User: The target is a nucleotidyltransferase domain-containing protein. What is the site like where this 91-residue minibinder sits?

Target sequence: MTLDEAKIKEISDIIVKKTRPKKIYLFGSHAKGTAKPESDLDLLIIADMPGPKNKRSLAVRRLFPNRDFSLDVFVYHEDEYNEEVGIANTLATTVAREGKLIYAG

Starting binder sequence: QNIEDFYIPDEEFDKALEEIFNKFVKIVGSKTHAQNVLDVVINSLYEDYPPEKIREKFKGLTEEEAKKVIKVVKENEKKLKRLIKRYASKQ

Folding the sequences together gives this model.
């Protein structure tokens, strides 16, 4: 299924309500306008969620237990993101270059 | 608030993540890049992506590095998928 802007906004609003993030970036094919029905929804979230990164992303994924779309989500603390931006070939640098800010708190 | 209540300790999962992370550090030579690779791998295994599709999501790995990473994923796929799904079901 190819997600439209209204659906992406709906998904973002749920994440905002539950995680109170500082920022959400959309990246990947949806941000580039090249998404296809099978494309992941790619989100990078800046938020003060406890625990290691892998567990933070799992916590966000379970907000959508019956979803009919592929979700690829990464949750950074702000200092983790800031330290990674500028390091070649990292996710944060890719998002800084190609991502679209869809929420700022 | 709600998300803070979702953090669940799981020593077996934590140990597996650490072991795989350390293998990735040896392959890519950088803790930062190893963590990025691990993030992609765990997310992809949760979504039941086959290893070949996971390979397509890596950024900046050489062909040799990607082959080595995917070998580690294949060797641990069954265990990691089980641990990820068990952890996610504790909610």
């Amino acid at each position: 299924m190819t997600l439209d802007e209204a659906k992406i906004k709906e998904i973002s609003d749920i994440i905002v309500k539950k995680t109170r993030p500082k920022k959400i970036y959309l990246f990947g094919s949806h941000a580039k306008g090249t998404a296809k029905p099978e494309s992941d929804l790619d989100l990078l979230i800046i938020a003060d969620m406890p625990g290691p990164k892998n567990k933070r992303s799992l916590a966000v994924r379970r907000l959508f237990p019956n979803r009919d779309f592929s979700l690829d989500v990464f949750v950074y603390h702000e200092d983790e993101y800031n330290e990674e931006v500028g390091i070649a070939n990292t996710l944060a640098t890719t998002v800084a270059r190609e991502g679209k800010l869809i929420y700022a708190g | 608030q709600n998300i803070e209540d979702f953090y669940i300790p799981d020593e077996e999962f934590d140990k597996a993540l650490e072991e795989i992370f350390n293998k990735f550090v040896k392959i890519v030579g950088s803790k930062t890049h190893a963590q990025n690779v691990l993030d992609v791998v765990i997310n992809s295994l949760y979504e039941d992506y086959p290893p070949e599709k996971i390979r397509e999501k890596f950024k900046g790995l050489t062909e040799e590095e990607a082959k080595k990473v995917i070998k580690v994923v294949k060797e641990n796929e069954k265990k990691l998928k089980r641990l990820i799904k068990r952890y996610a079901s504790k909610q």

Reply: The site spans helices, strand residues and adjoining loops, with a mix of charged, polar and nonpolar side chains. All structures and binding outcomes here are computed predictions, not measurements. Each variant is compared with the parent sequence, meaning the best design up to that point.

User: What happens with glutamate in place of Asp14, in the binder's first helix?

Reply: It is predicted to impair binding. Aspartate forms a salt bridge with target Lys55, and glutamate keeps it while also resting against the lysine. These contacts do not explain the decline. Asp14 stays.

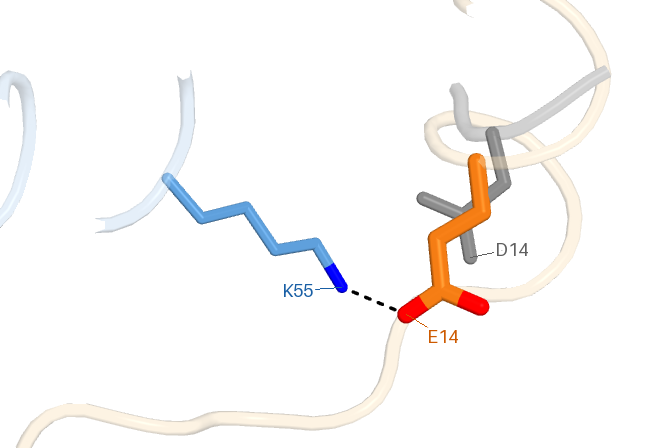
Glutamate (orange) in place of binder Asp14 (gray), with target Lys55 (blue). The close-ups each come from a single predicted structure, whose polar contacts are dashed; the text follows the consensus of the predictions, so the two can differ.

User: And tyrosine in place of Lys57, in the third helix?

Reply: The change is predicted to be neutral, so Lys57 remains. Its salt bridges with target Asp40 and Asp72 give way to hydrogen bonds with target Asp42 and Asp72, while binder Lys53 pairs with Asp40. The new polar contacts may offset those lost.

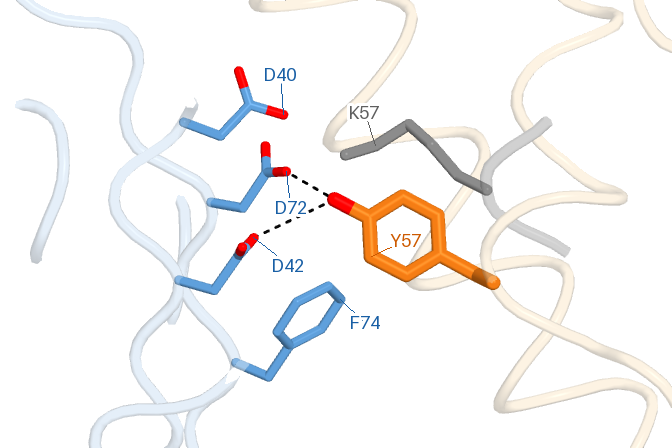
Tyrosine in place of Lys57, with target Asp40, Asp42, Asp72 and Phe74.

User: What about leucine in place of Asn36 together with tyrosine in place of Gln91?

Reply: This variant is a far poorer predicted binder. In the parent sequence, Asn36 in the second helix hydrogen-bonds to target Glu84 and the backbone of target Leu91, while the terminal Gln91 bonds to target Arg62. The variant cannot be placed reliably on the target, so its contacts are unknown, and neither change can be blamed alone.

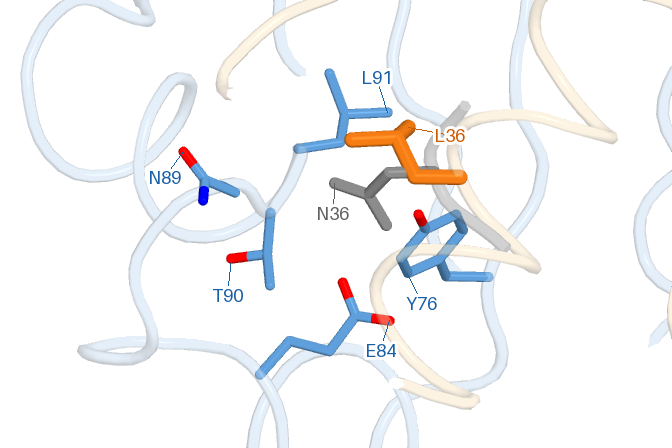
Leucine in place of Asn36, with target Glu84, Thr90 and Leu91.

User: How does lysine in place of Asn43 fare?

Reply: It is strongly disfavored by the calculation. From the second helix, Asn43 hydrogen-bonds to target Ser57, Arg61, Asp72 and the Val73 backbone. With lysine, no dependable binding arrangement emerges. A long, positive side chain probably cannot replace a compact amide that both donates and accepts hydrogen bonds.

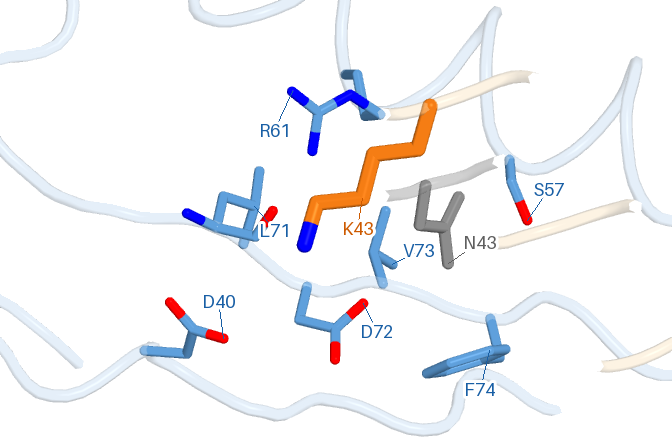
Lysine in place of Asn43, with target Ser57, Arg61, Asp72 and Val73.

User: What does leucine in place of Tyr7 do, in the N-terminal loop?

Reply: Predicted binding is about the same, and Tyr7 stays. The ring lies against target Gly51 and Lys55, whereas leucine meets target Pro50. Binder Asp39 also loses its salt bridge to target Lys53. An aromatic ring seems dispensable here.

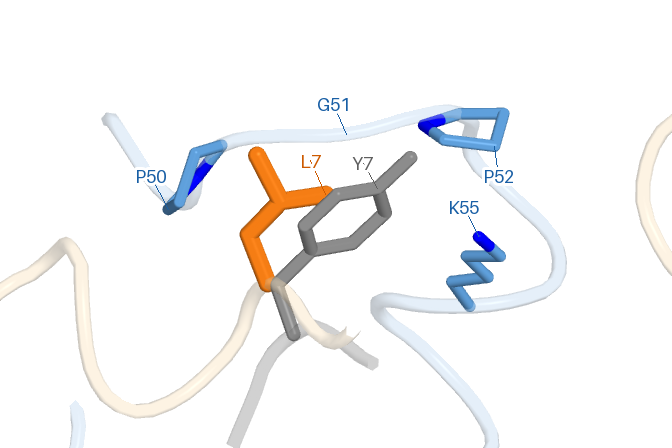
Leucine in place of Tyr7, with target Pro50, Gly51, Pro52 and Lys55.

User: And methionine in place of Leu17, in the first helix?

Reply: This is predicted to improve binding, and Met17 joins the parent sequence. Leucine rests against target Asn54, while methionine only grazes it, and the salt bridge from binder Asp39 to target Lys53 disappears. The contacts offer no clear reason for the gain.

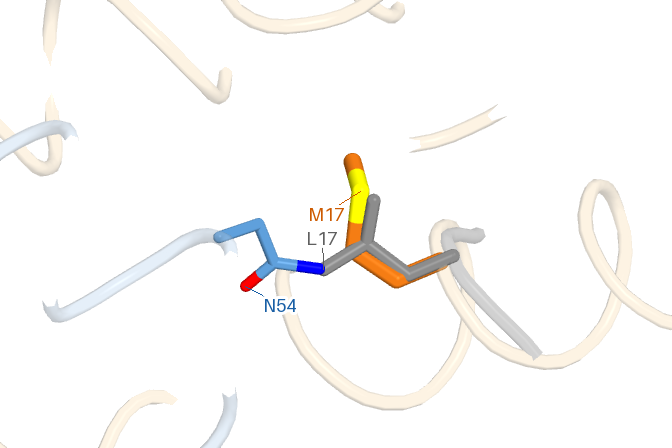
Methionine in place of Leu17, with target Asn54.

User: What about threonine in place of Asn36?

Reply: It is predicted to impair binding severely. The hydrogen bonds to target Glu84 and the Leu91 backbone vanish, leaving faint contact with those residues and target Tyr76. Threonine is polar too, but it is shorter and branched, and probably cannot reach the same partners.

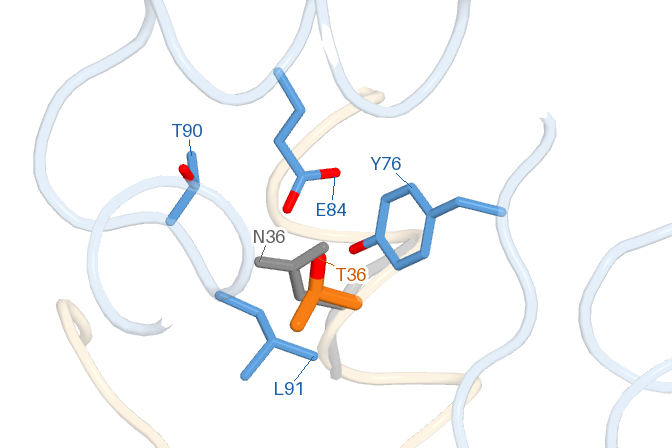
Threonine in place of Asn36, with target Tyr76, Glu84, Thr90 and Leu91.

User: Suppose the binder has methionine in place of Gln1 and isoleucine in place of Thr32?

Reply: That variant is a better predicted binder, and both changes carry forward. Gln1 has no stable target contact, while methionine brushes target Lys18. In the second helix, Thr32 meets target Glu84 and Ile87, whereas isoleucine lies along Glu83 and Glu84. Among other shifts, binder Asp39 regains its salt bridge to target Lys53, and binder Val40 loses contact with target Phe74. Neither change can take the credit alone.

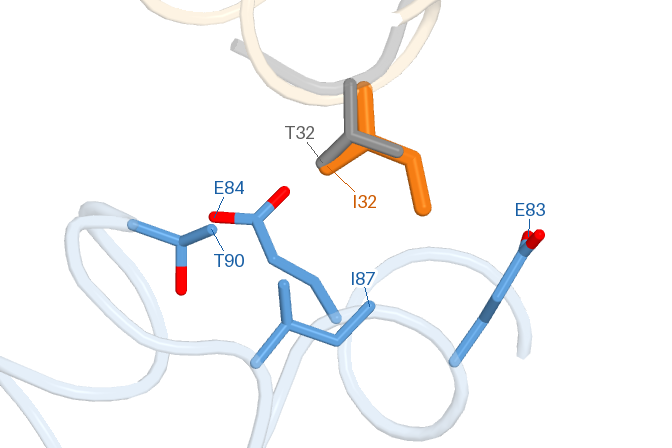
Isoleucine in place of Thr32, with target Glu83, Glu84, Ile87 and Thr90.

User: How about leucine in place of Phe6, in the N-terminal loop?

Reply: The calculation favors it, so Leu6 enters the parent sequence. Phenylalanine touches target Lys18, Thr19, Met49 and Ala59. Leucine retains only Met49 of these, but gains a backbone hydrogen bond with target Arg62. Elsewhere, binder Ile3 reaches target Thr19, binder Tyr7 meets target Pro52, and binder Glu47 bonds to the backbone of target Leu71. The smaller side chain may let the loop settle more snugly.

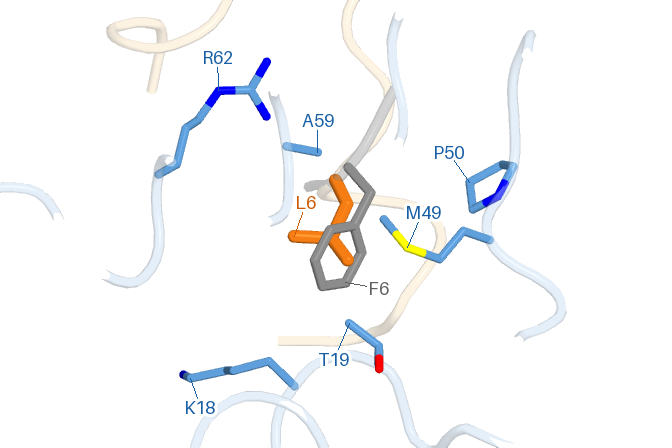
Leucine in place of Phe6, with target Lys18, Thr19, Met49, Ala59 and Arg62.

User: And leucine in place of Ile3, in the same loop?

Reply: It is predicted to be neutral, and Ile3 is kept. Isoleucine contacts target Thr19, Met49 and Pro50, while leucine holds only Thr19, suggesting that the other contacts contribute little.

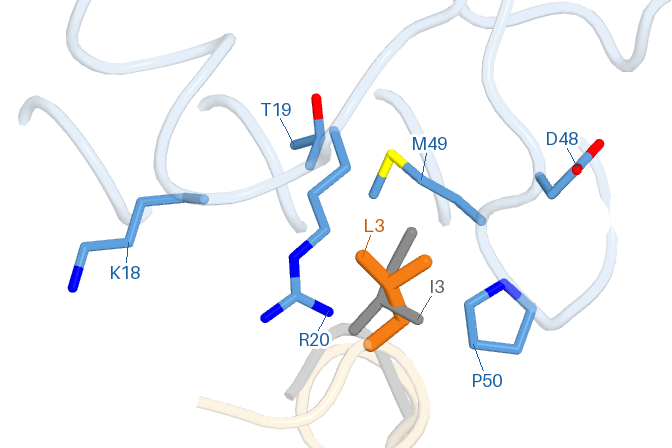
Leucine in place of Ile3, with target Thr19, Met49 and Pro50.

User: What comes of valine in place of Ile42, in the second helix?

Reply: Predicted binding is essentially unchanged, so Ile42 stays. Both side chains sit against target Asn54 and Leu58, and the smaller branched residue apparently covers this patch well enough.

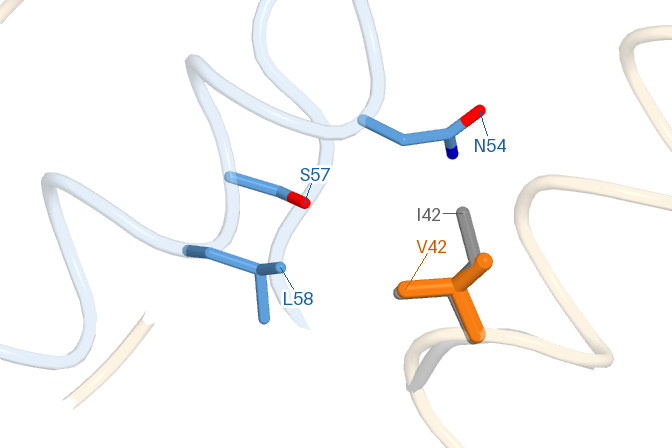
Valine in place of Ile42, with target Asn54, Ser57 and Leu58.

User: What about methionine in place of Ala88, in the fourth helix?

Reply: The change is predicted to be deleterious. Alanine touches target Leu58, and methionine extends to target Arg61 and Arg62 as well. However, binder Leu6 and Ile8 lose their contacts with Arg62. The added bulk may disturb the way that arginine meets the binder's loop.

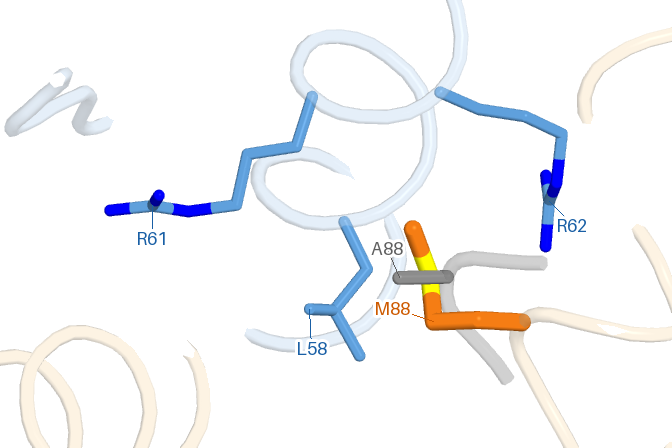
Methionine in place of Ala88, with target Leu58, Arg61 and Arg62.

User: How does arginine in place of Asn36 do?

Reply: The result is a much poorer predicted binder. Arginine could in principle pair with target Glu84, but it only leans on target Leu91. Asparagine's hydrogen bonds and its contact with target Thr90 are gone. As with threonine, the likely problem is that the polar group no longer sits where its partners are.

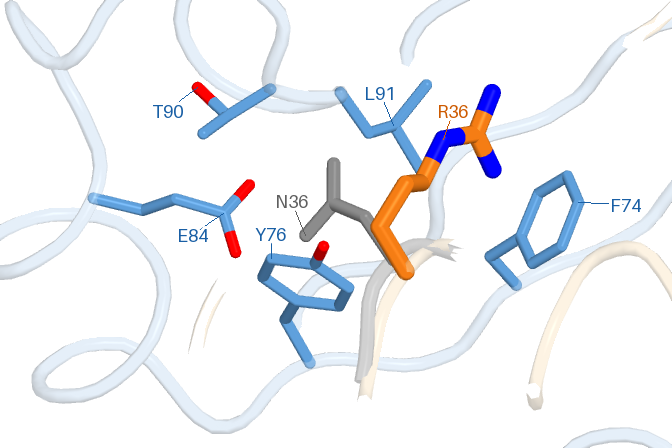
Arginine in place of Asn36, with target Glu84, Thr90 and Leu91.

User: And lysine in place of Tyr46, further along the second helix?

Reply: The calculation strongly disfavors it. Tyrosine lies against target Arg61 and Arg67. Lysine contacts target Leu58 and Arg61, but brings a positive charge close to Arg67. Repulsion and the loss of a flat ring suited to arginine's planar end group may both contribute.

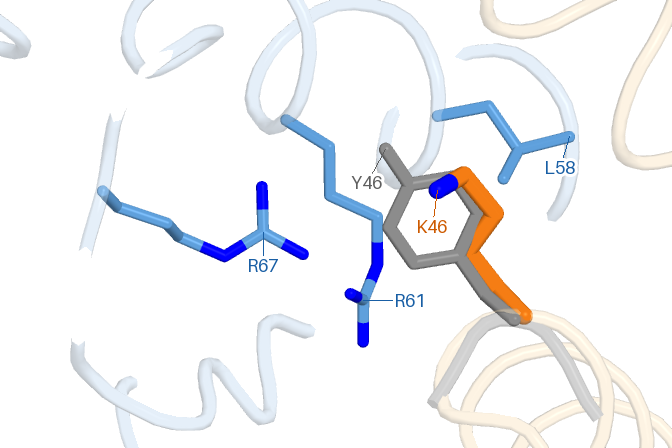
Lysine in place of Tyr46, with target Leu58, Arg61 and Arg67.

User: What happens with valine in place of Asn43 plus tryptophan in place of Tyr46?

Reply: Together they are predicted to impair binding. Valine touches target Asp72 and Phe74, but cannot make asparagine's hydrogen bonds to target Arg61 and the Val73 backbone. Tryptophan stays against target Arg61 and loses Arg67. The missing hydrogen bonds are a plausible cause, though the effects of the two changes cannot be separated.

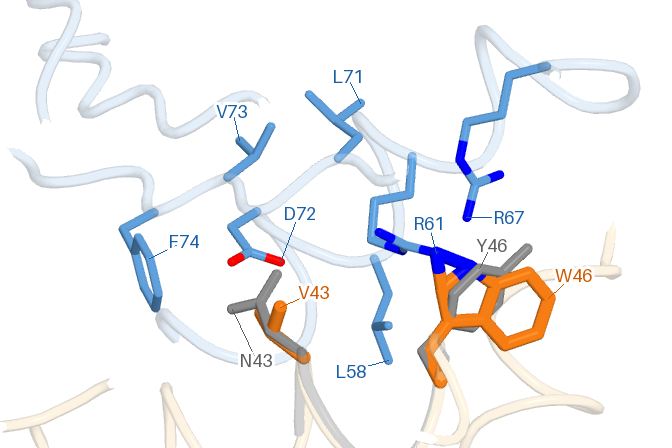
Valine in place of Asn43 and tryptophan in place of Tyr46, with target Arg61, Arg67, Asp72, Val73 and Phe74.

User: What about glutamine in place of Met1 with aspartate in place of Phe13?

Reply: This pair is predicted to be highly deleterious. Phe13, in the first helix, covers target Asn54, Lys55 and Leu58, whereas aspartate makes no lasting target contact. Glutamine gives up only a light touch on target Lys18. Losing the ring therefore seems the likelier cause, although no variant isolates it.

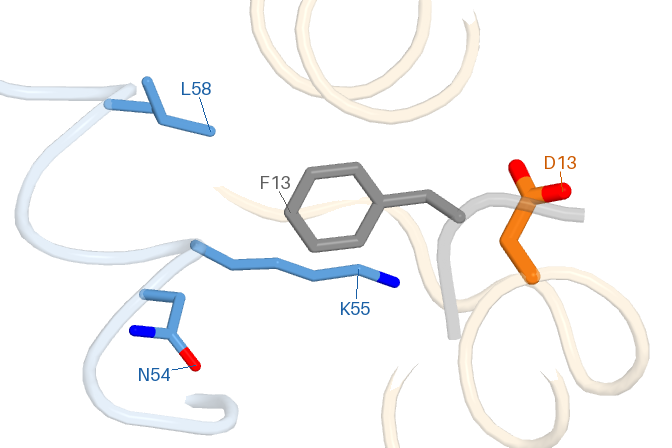
Aspartate in place of Phe13, with target Asn54, Lys55 and Leu58.

User: Which design ranks highest overall?

Reply: It is the one with methionine in place of Gln1, leucine in place of Phe6, methionine in place of Leu17 and isoleucine in place of Thr32. It is a far better predicted binder than the starting design, and its interface is modelled with confidence.

Final binder sequence: MNIEDLYIPDEEFDKAMEEIFNKFVKIVGSKIHAQNVLDVVINSLYEDYPPEKIREKFKGLTEEEAKKVIKVVKENEKKLKRLIKRYASKQ

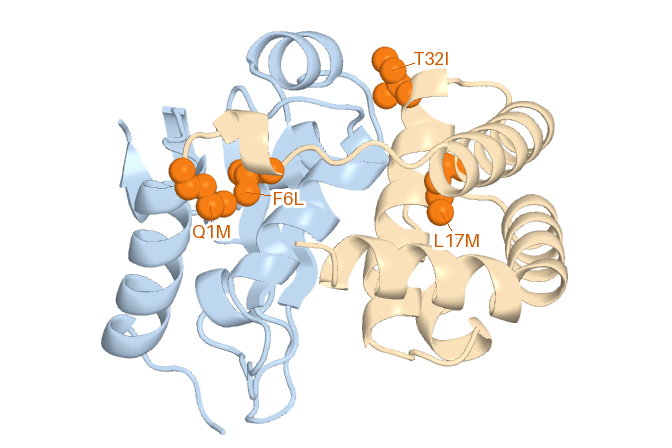
The whole final complex, with the target pale blue, the binder pale orange and the side chains that differ from the start as orange spheres.

User: So what does this target want from a binder?

Reply: The predictions favor a second helix with compact amides at Asn36 and Asn43, each hydrogen-bonding to both side-chain and backbone groups of the target. They also favor aromatic Tyr46 against target Arg61 and Arg67, and probably Phe13 over target Asn54, Lys55 and Leu58.

Complementary charges surround these positions in the modelled complex. Binder Asp14 pairs with target Lys55, binder Asp39 with target Lys53, and binder Glu47 with target Arg61 and Arg67. Elsewhere on the binder, the calculation prefers leucine at position 6, methionine at 17, a small residue at 88, and Met1 with Ile32 as a pair. Positions 3, 7, 42 and 57 each tolerate the one alternative examined.

The predictions argue against replacing either asparagine, putting a positive charge at position 46, lengthening Asp14, adding bulk at position 88 and, less certainly, trading Phe13 for an acidic residue.